The target is the regulatory protein RecX from Sphingobacteriaceae.

Target sequence: MDNKLIMVDLTEIVVKAESYCVYQERSIHEVRQKLQQWDLPQQEVEGVITHLIQEDFLNEVRFAEAYTLGKFRINGWGKTKIKQALKLKRIAPELITESLNKIDNLDYINKLQQLIEKKSKLLTEEDQRKRRHKLIQYALTKGFEQELIFDILSHPEKCLHF

Starting minibinder sequence: MKLSKEDLKELEEGKEELYEEFSKEIVEIGKKIGEKPTEEQIKENFEVYLNMLKKADSIEDLPPPVRIVFLAALFKAKGFRKLVKKL

Folding the sequences together gives this model.
Amino acid sequence: MDNKLIMVDLTEIVVKAESYCVYQERSIHEVRQKLQQWDLPQQEVEGVITHLIQEDFLNEVRFAEAYTLGKFRINGWGKTKIKQALKLKRIAPELITESLNKIDNLDYINKLQQLIEKKSKLLTEEDQRKRRHKLIQYALTKGFEQELIFDILSHPEKCLHF
Amino acid sequence: MKLSKEDLKELEEGKEELYEEFSKEIVEIGKKIGEKPTEEQIKENFEVYLNMLKKADSIEDLPPPVRIVFLAALFKAKGFRKLVKKL
């Protein structure tokens, strides 16, 4: 390997890393992996990350909140699925907890109710026991808690008042 | 400076044009980093950054993603002349 690969233009990589963070909110873990994918020498990686944090391109409090609210509001994910995804991105547990607490409790229940109602209208299954099972499995796959799912399916009249 | 009720109405009324310009900006940034955005990814980012703009106490407090890409989209969209003059 010749020395040309070691002489990477740090200015170009910093601008590219800034663009990576502007393109989408990022965790530090994601940025570190991307810099390594771009073959940035290991001794430069933490310096670029420090720059991104100092200039507020990279902020894990902001990332966790944006990710949590986006996955909940846009993708209909429940807290269990969001938590697991944030763990994979190596977000600190206290930040994960804080971000999940940003989801309004009534909004959470209403979202689950809406997802179940929409899925129920799409099901062709006519057996009510099999329909209930399919709805439970769907909501579990979206990351909603089993006890909440059972409450909604057992007392649908309570949820209509939200 | 916080957005007024009239500013928020302007943002909501022009939301579709703003989204189109934002999408163009994200696509151009993606080219710089070798990525092609999905519609879902653009939509997620748009809603996040729009919310940050609505809640900002001043423009100087906006993080770089909002300042660089979202405000650029706002200035390019023609339906925001009043709001753009404030910024």

All structures and outcomes here are computed predictions, and none has been confirmed by experiment.

## Step 1: Asn45 to Phe

The starting design is the first template. Asn45, in its second helix, hydrogen-bonds to the backbone of target Tyr23 and rests against target Gln24. With Phe here, predicted binding is far weaker. The ring lies against both target residues but cannot form the hydrogen bond, which probably explains the loss.

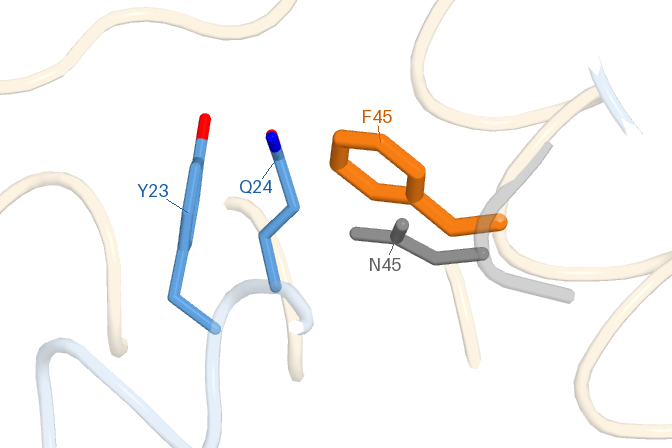
Binder Asn45 to Phe, with the old side chain in gray, the new one in orange, and target Tyr23 and Gln24 in blue. The close-ups each come from a single predicted structure, whose polar contacts are dashed; only those that persist from model to model count as bonds in the text.

## Step 2: Ile29 to Leu

Ile29, in the binder's first helix, sits against target Ser19 and Tyr23. The Leu variant ranks about the same, so the template stays. Leu keeps both contacts and adds target Val22, suggesting that either aliphatic shape suits this surface.

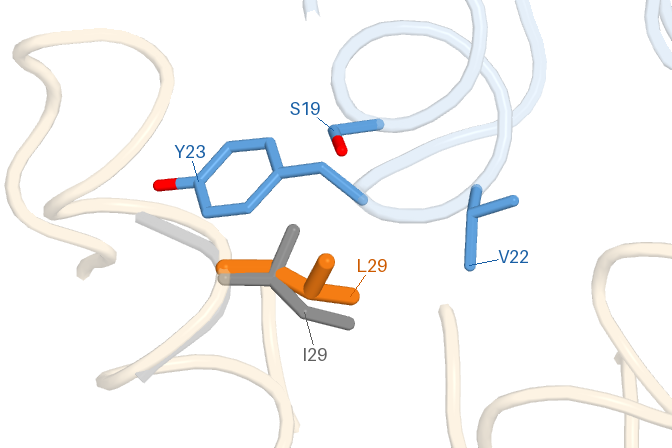
Ile29 to Leu beside target Ser19, Val22 and Tyr23.

## Step 3: Ile29 to Lys

The same Ile, lying on target Ser19 and Tyr23, now becomes Lys. Computed binding goes down. Lys retains only the Tyr23 contact, and a flexible, charged chain probably covers this patch less well than Ile or Leu.

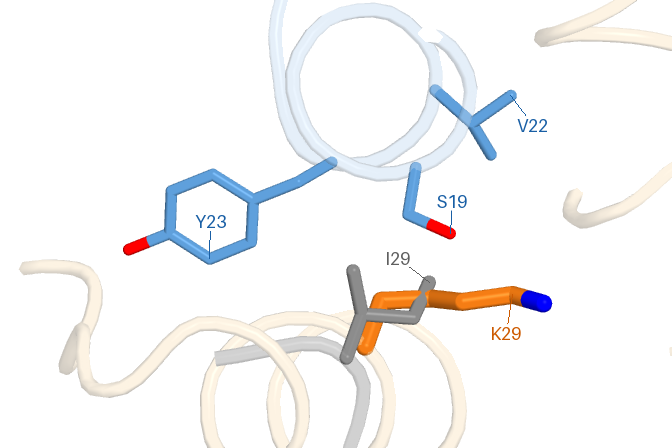
Ile29 to Lys beside target Ser19, Val22 and Tyr23.

## Step 4: Asn45 to Leu

Leu replaces the Asn that bonds to the target's Tyr23 backbone and touches its Gln24. The design ranks far worse. Leu only grazes target Tyr23, Gln24 and Glu25, and binder Val69 loses contact with target Val22. As with Phe, the likely cost is a backbone hydrogen bond removed without compensation.

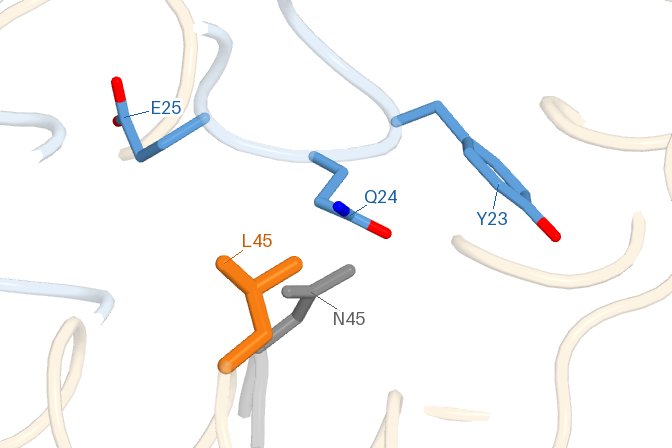
Asn45 to Leu with target Tyr23, Gln24 and Glu25.

## Step 5: Pro63 to Ile

Pro63 lies in the loop just before the binder's third helix and leans on target Arg62. The Ile variant is predicted to bind much more weakly. It cannot be placed reliably on the target, so its contacts are unknown. Proline's rigid ring may be needed to shape this loop.

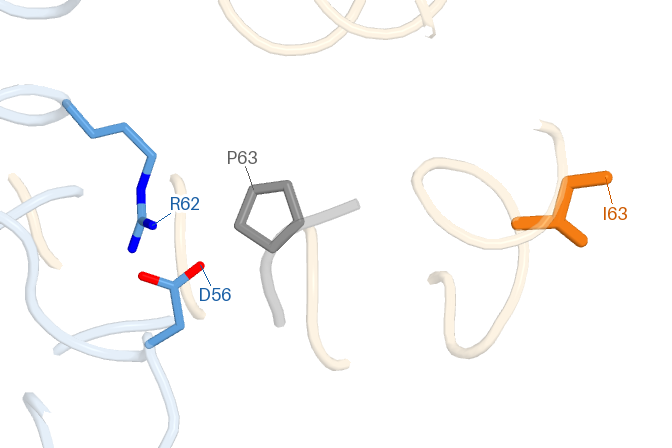
Pro63 to Ile, overlaid on the template's pose, with target Asp56 and Arg62.

## Step 6: Ile29 to Tyr, Gln41 to Tyr, Ile68 to Phe

In the template, Ile29 touches target Ser19 and Tyr23, Gln41 in the second helix hydrogen-bonds to target Gln24, and Ile68 in the third covers target Val22 and Phe57. With all three made aromatic, computed binding falls steeply.

Tyr29 adds target Val22, Tyr41 bonds to the target's Tyr23 backbone while resting on its Gln24, and Phe68 keeps the old partners. Elsewhere, binder Glu35, Glu40 and Lys43 lose their links to target Lys34, Asn75 and Ile74, respectively. The added bulk may shift the binder, though no single replacement can be blamed.

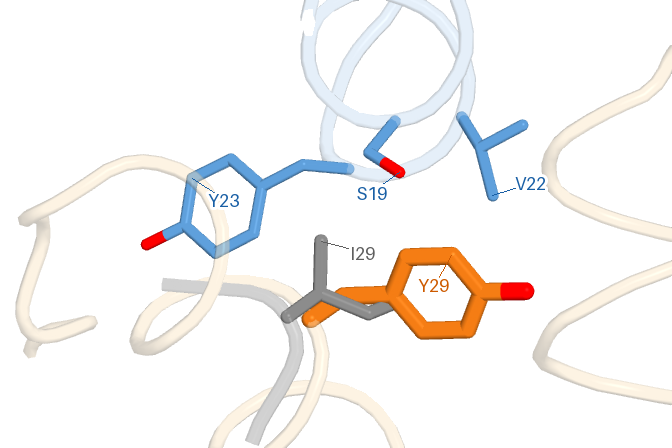
Ile29 to Tyr with target Ser19, Val22 and Tyr23.

## Step 7: Lys32 to Met, Ile33 to His, Tyr49 to Phe

On the binder's first helix, Lys32 skims target Lys16 and Ser19, while Ile33 sits against target Ser19, Tyr20 and Tyr23. On the second, Tyr49 hydrogen-bonds to the target's Glu25 and Val22 backbone. The combined variant ranks far worse.

Met32 stays peripheral. His33 bonds to the target's Ser19 and Tyr20 backbone and reaches its Lys16, but leaves its Tyr23. Phe49, lacking a hydroxyl, loses the hydrogen bonds of Tyr. That loss is a plausible cause, but it is not tested alone.

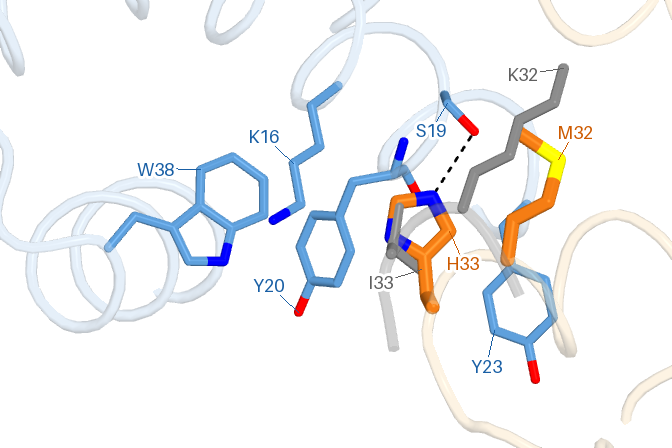
Ile33 to His and Lys32 to Met with target Lys16, Ser19, Tyr20, Tyr23 and Trp38.

## Step 8: Ile26 to Leu, Asn45 to Phe, Tyr49 to Arg

Ile26, in the binder's first helix, touches target Tyr23. Binder Asn45 bonds to that residue's backbone, and binder Tyr49 to the target's Glu25 and Val22 backbone. Together the replacements make predicted binding stronger, and this design becomes the template.

Leu26 still touches target Tyr23, Phe45 lies on target Tyr23 and Gln24, and Arg49 hydrogen-bonds to the target backbone at Val22 and Tyr23. Binder Glu44 also gains target Gly70, and binder Pro65 gains target Cys21 and Phe57, although binder Val69 leaves target Val22.

Phe45 alone is very costly in step 1, so its effect depends on its neighbors. Arg49 probably takes over the backbone bonding of Asn45, freeing position 45 to hold a ring. The individual contributions, however, are not separated here.

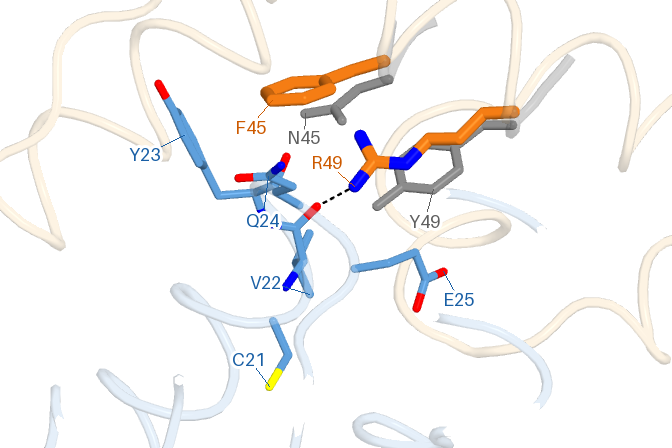
Tyr49 to Arg and Asn45 to Phe along target Cys21 through Glu25.

## Step 9: Lys43 to Ile

Lys43, in the binder's second helix, lies against target Ile74. With Ile in its place, the design is predicted to bind worse than the new template. Ile43 finds no stable partner, binder Glu44 loses its salt bridge to target Lys71, and binder Phe45 and Glu47 leave target Tyr23 and Ile74, respectively. The shorter, branched side chain may alter how the helix sits.

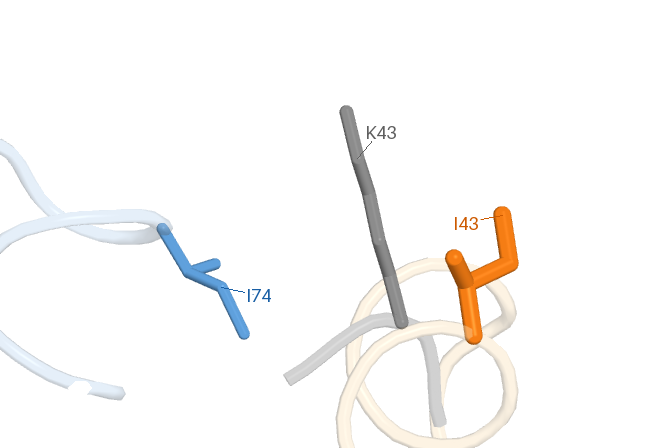
Lys43 to Ile near target Ile74.

## Step 10: Ile33 to Val

Val shortens the binder side chain that covers target Ser19, Tyr20 and Tyr23. Computed binding is essentially unchanged, and the template keeps Ile. Val33 gives up target Tyr23 but holds the others, while binder Glu40 settles against target Asn75. A slightly smaller nonpolar residue appears sufficient.

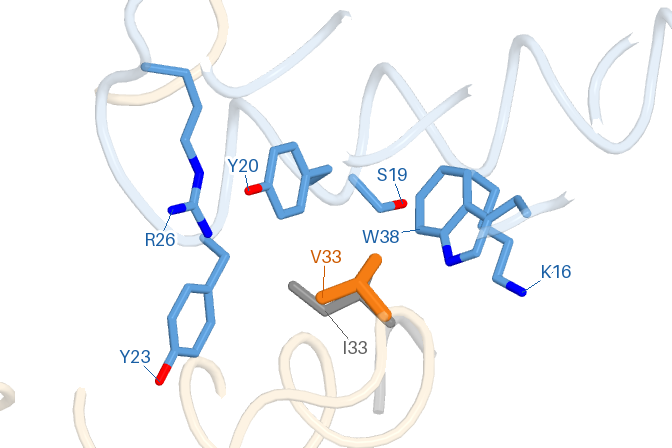
Ile33 to Val among target residues including Ser19, Tyr20, Tyr23 and Trp38.

## Step 11: Leu71 to Ile

Leu71, in the binder's third helix, has no lasting contact with the target. The Ile variant ranks about level with the template and is not carried forward. Ile makes no lasting contact either, which fits a conservative replacement away from the interface.

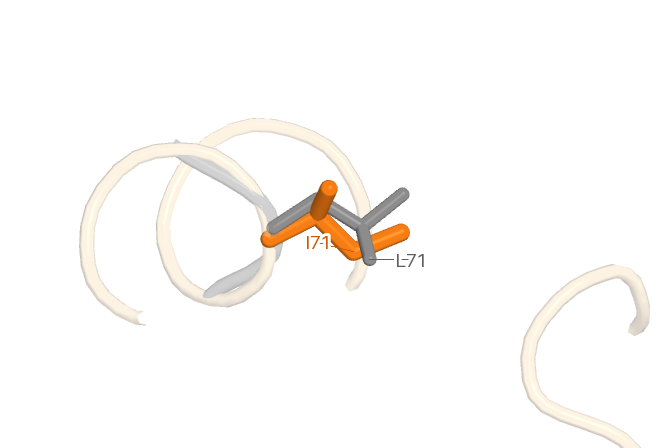
Leu71 to Ile, with no target residue close enough to show.

## Step 12: Lys32 to Ile, Ile33 to Val, Gln41 to Thr

Binder Lys32 brushes target Lys16 and Ser19, Ile33 covers target Ser19, Tyr20 and Tyr23, and Gln41 now only grazes target Tyr23. Predicted binding is weaker after the three replacements. The contacts hardly change and do not explain why. Since Val33 alone is neutral, suspicion falls on the other two or on the combination, perhaps because branching near the backbone strains helices.

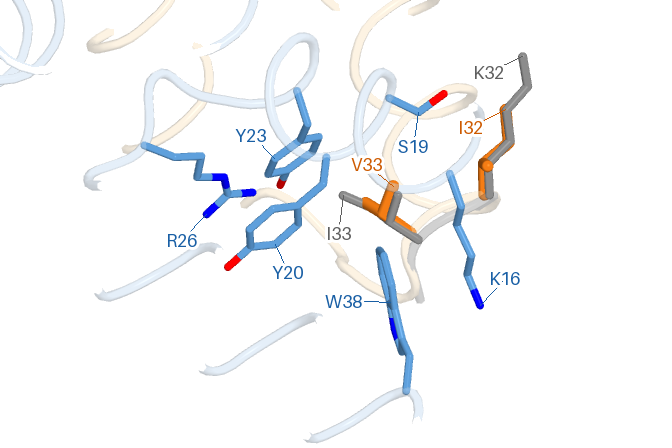
Ile33 to Val and Lys32 to Ile near target Lys16, Ser19, Tyr20 and Tyr23.

## Step 13: Arg49 to Met

Binder Arg49 donates hydrogen bonds to the target backbone at Val22 and Tyr23. On replacement with Met, computed binding goes down. Met49 has no consistent partner, and binder Glu40, Lys43 and Glu44 lose contacts with target Asn75, Ile74 and Gly70, respectively. A new backbone hydrogen bond between binder Lys36 and target Tyr23 apparently cannot make up for the missing donor.

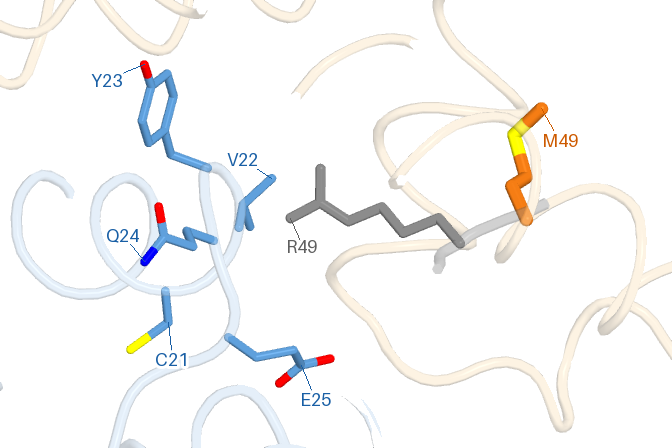
Arg49 to Met along target Cys21 through Glu25.

## Step 14: Phe45 to Leu

The binder's Phe45 ring rests on target Tyr23 and Gln24. The Leu variant is predicted to bind more weakly. Leu scarcely reaches target Tyr23, and binder Glu40, Lys43 and Glu44 lose their respective links to target Asn75, Ile74 and Lys71. A broad ring seems to fill this space better than a smaller aliphatic group.

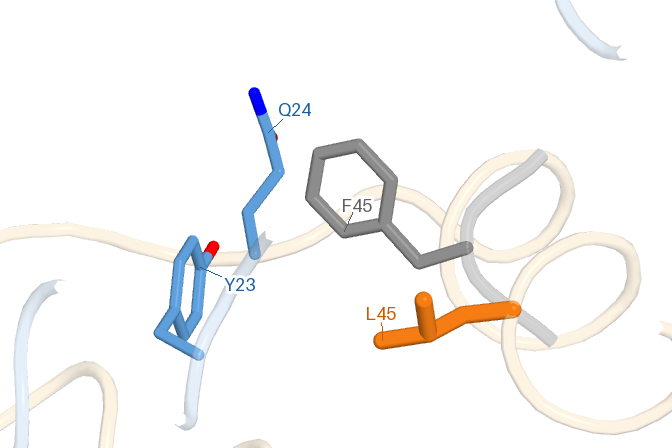
Phe45 to Leu with target Tyr23 and Gln24.

## Step 15: Arg49 to Tyr

The original Tyr returns in place of the Arg that bonds to the target's Val22 and Tyr23 backbone. The design ranks far worse. Tyr49 keeps only the Val22 bond. Binder Lys43 leaves target Ile74 and binder Pro65 leaves target Cys21 and Phe57, while new contacts include a salt bridge from binder Lys55 to target Glu65. This recreates the Phe45 and Tyr49 pairing of step 1 and supports the inference that Phe45 depends on Arg49.

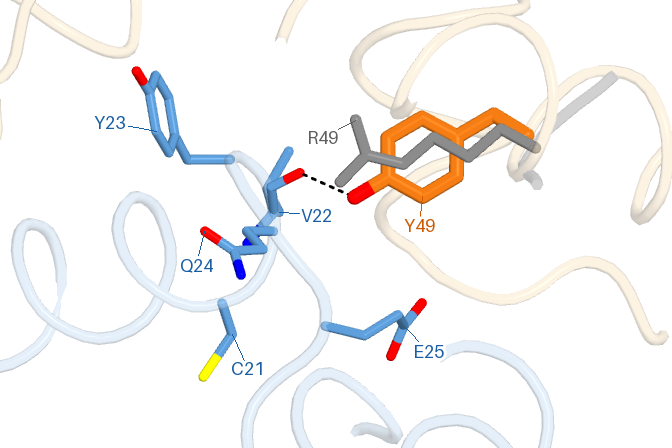
Arg49 to Tyr along target Cys21 through Glu25.

## Step 16: Glu44 to Trp

Glu44, in the binder's second helix, touches target Gly70 and Ile74 and forms a salt bridge with target Lys71. Trp leaves predicted binding about the same, so Glu stays. The ring spreads over target Leu69, Gly70, Arg73 and Ile74. This added packing may offset the loss of the salt bridge and of other contacts, including binder Glu40's bond to target Asn75.

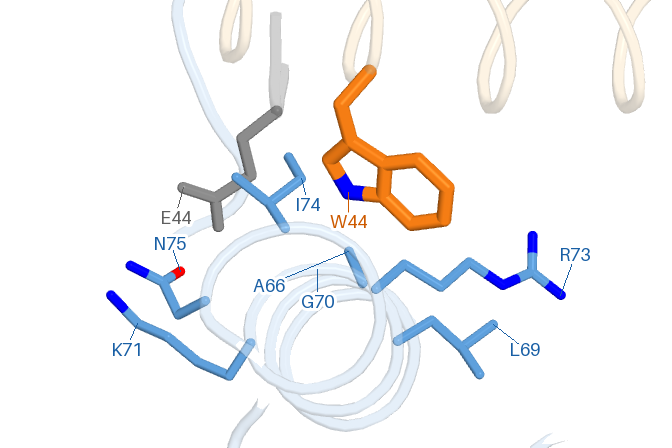
Glu44 to Trp near target Leu69, Gly70, Lys71, Arg73 and Ile74.

## Step 17: Gly30 to Lys, Glu40 to Arg, Phe45 to Tyr

Gly30, in the binder's first helix, just reaches target Tyr23. In the second, Glu40 bonds to target Asn75 and Phe45 lies on target Tyr23 and Gln24. The variant is predicted to bind far worse. Its placement is too uncertain to reveal contacts. Crowding near target Tyr23 or the charge reversal could contribute, but the cause is unresolved.

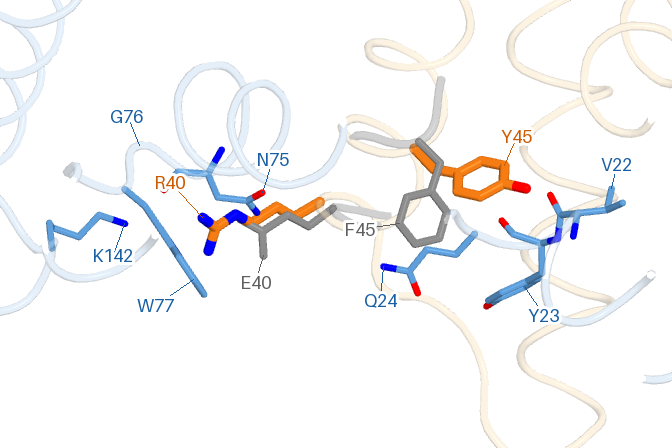
Phe45 to Tyr and Glu40 to Arg, overlaid on the template's pose, near target Tyr23, Gln24 and Asn75.

## Step 18: Met52 to Gln

Met52, in the binder's second helix, leans on target Arg62. With Gln, computed binding goes up, and the variant becomes the template. Gln52 hydrogen-bonds to target Glu25, and binder Glu47 gains a salt bridge to target Arg73. Binder Arg49 shifts a backbone bond from target Tyr23 to Cys21, while binder Lys43 leaves target Ile74. The amide probably helps by offering the nearby carboxylate a donor that Met lacks.

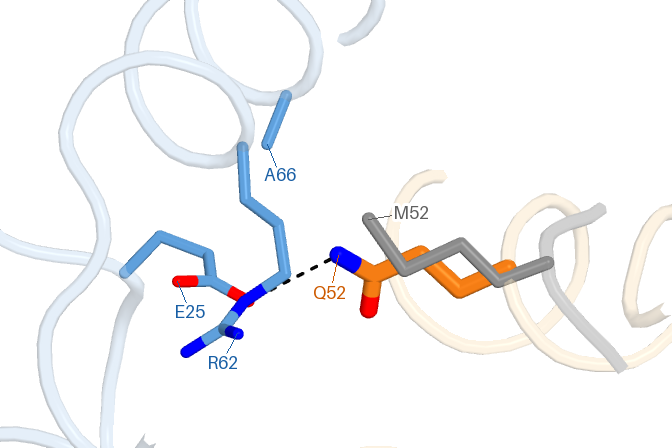
Met52 to Gln with target Glu25, Arg62 and Ala66.

## The final design and what the target favors

The design from step 18 is the best overall. It ranks better than the start, has a confidently predicted interface, and carries Ile26 to Leu, Asn45 to Phe, Tyr49 to Arg and Met52 to Gln.

Final sequence: MKLSKEDLKELEEGKEELYEEFSKELVEIGKKIGEKPTEEQIKEFFEVRLNQLKKADSIEDLPPPVRIVFLAALFKAKGFRKLVKKL

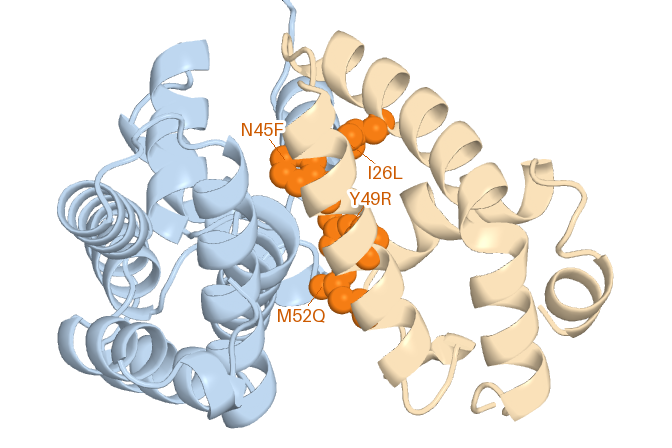
The final complex, with the target in pale blue, the binder in pale orange, and side chains that differ from the start as orange spheres.

The predictions favor a binder that surrounds target Val22 and Tyr23 with nonpolar side chains while hydrogen-bonding to the adjacent backbone. Binder Leu26, Ile29, Ile33, Pro37 and Phe45 cover the tyrosine, with Leu tolerated at 29 and Val at 33. Binder Pro64, Pro65, Ile68 and Val69 cover the patch formed by target Val22 and Phe57.

For polar contacts, they favor binder Arg49 against the target's Cys21 to Tyr23 backbone, and both Arg49 and Gln52 beside target Glu25. Binder Glu35, Glu44 and Glu47 pair with target Lys34, Lys71 and Arg73, although Trp serves about equally at 44.

The predictions disfavor, in the binder, Lys at 29, Ile at 43 or 63, Leu at 45, and simultaneous aromatic replacements at 29, 41 and 68. They also disfavor Phe45 alongside Met or Tyr at 49: the ring is favored only when Arg is there to bond to the target's backbone.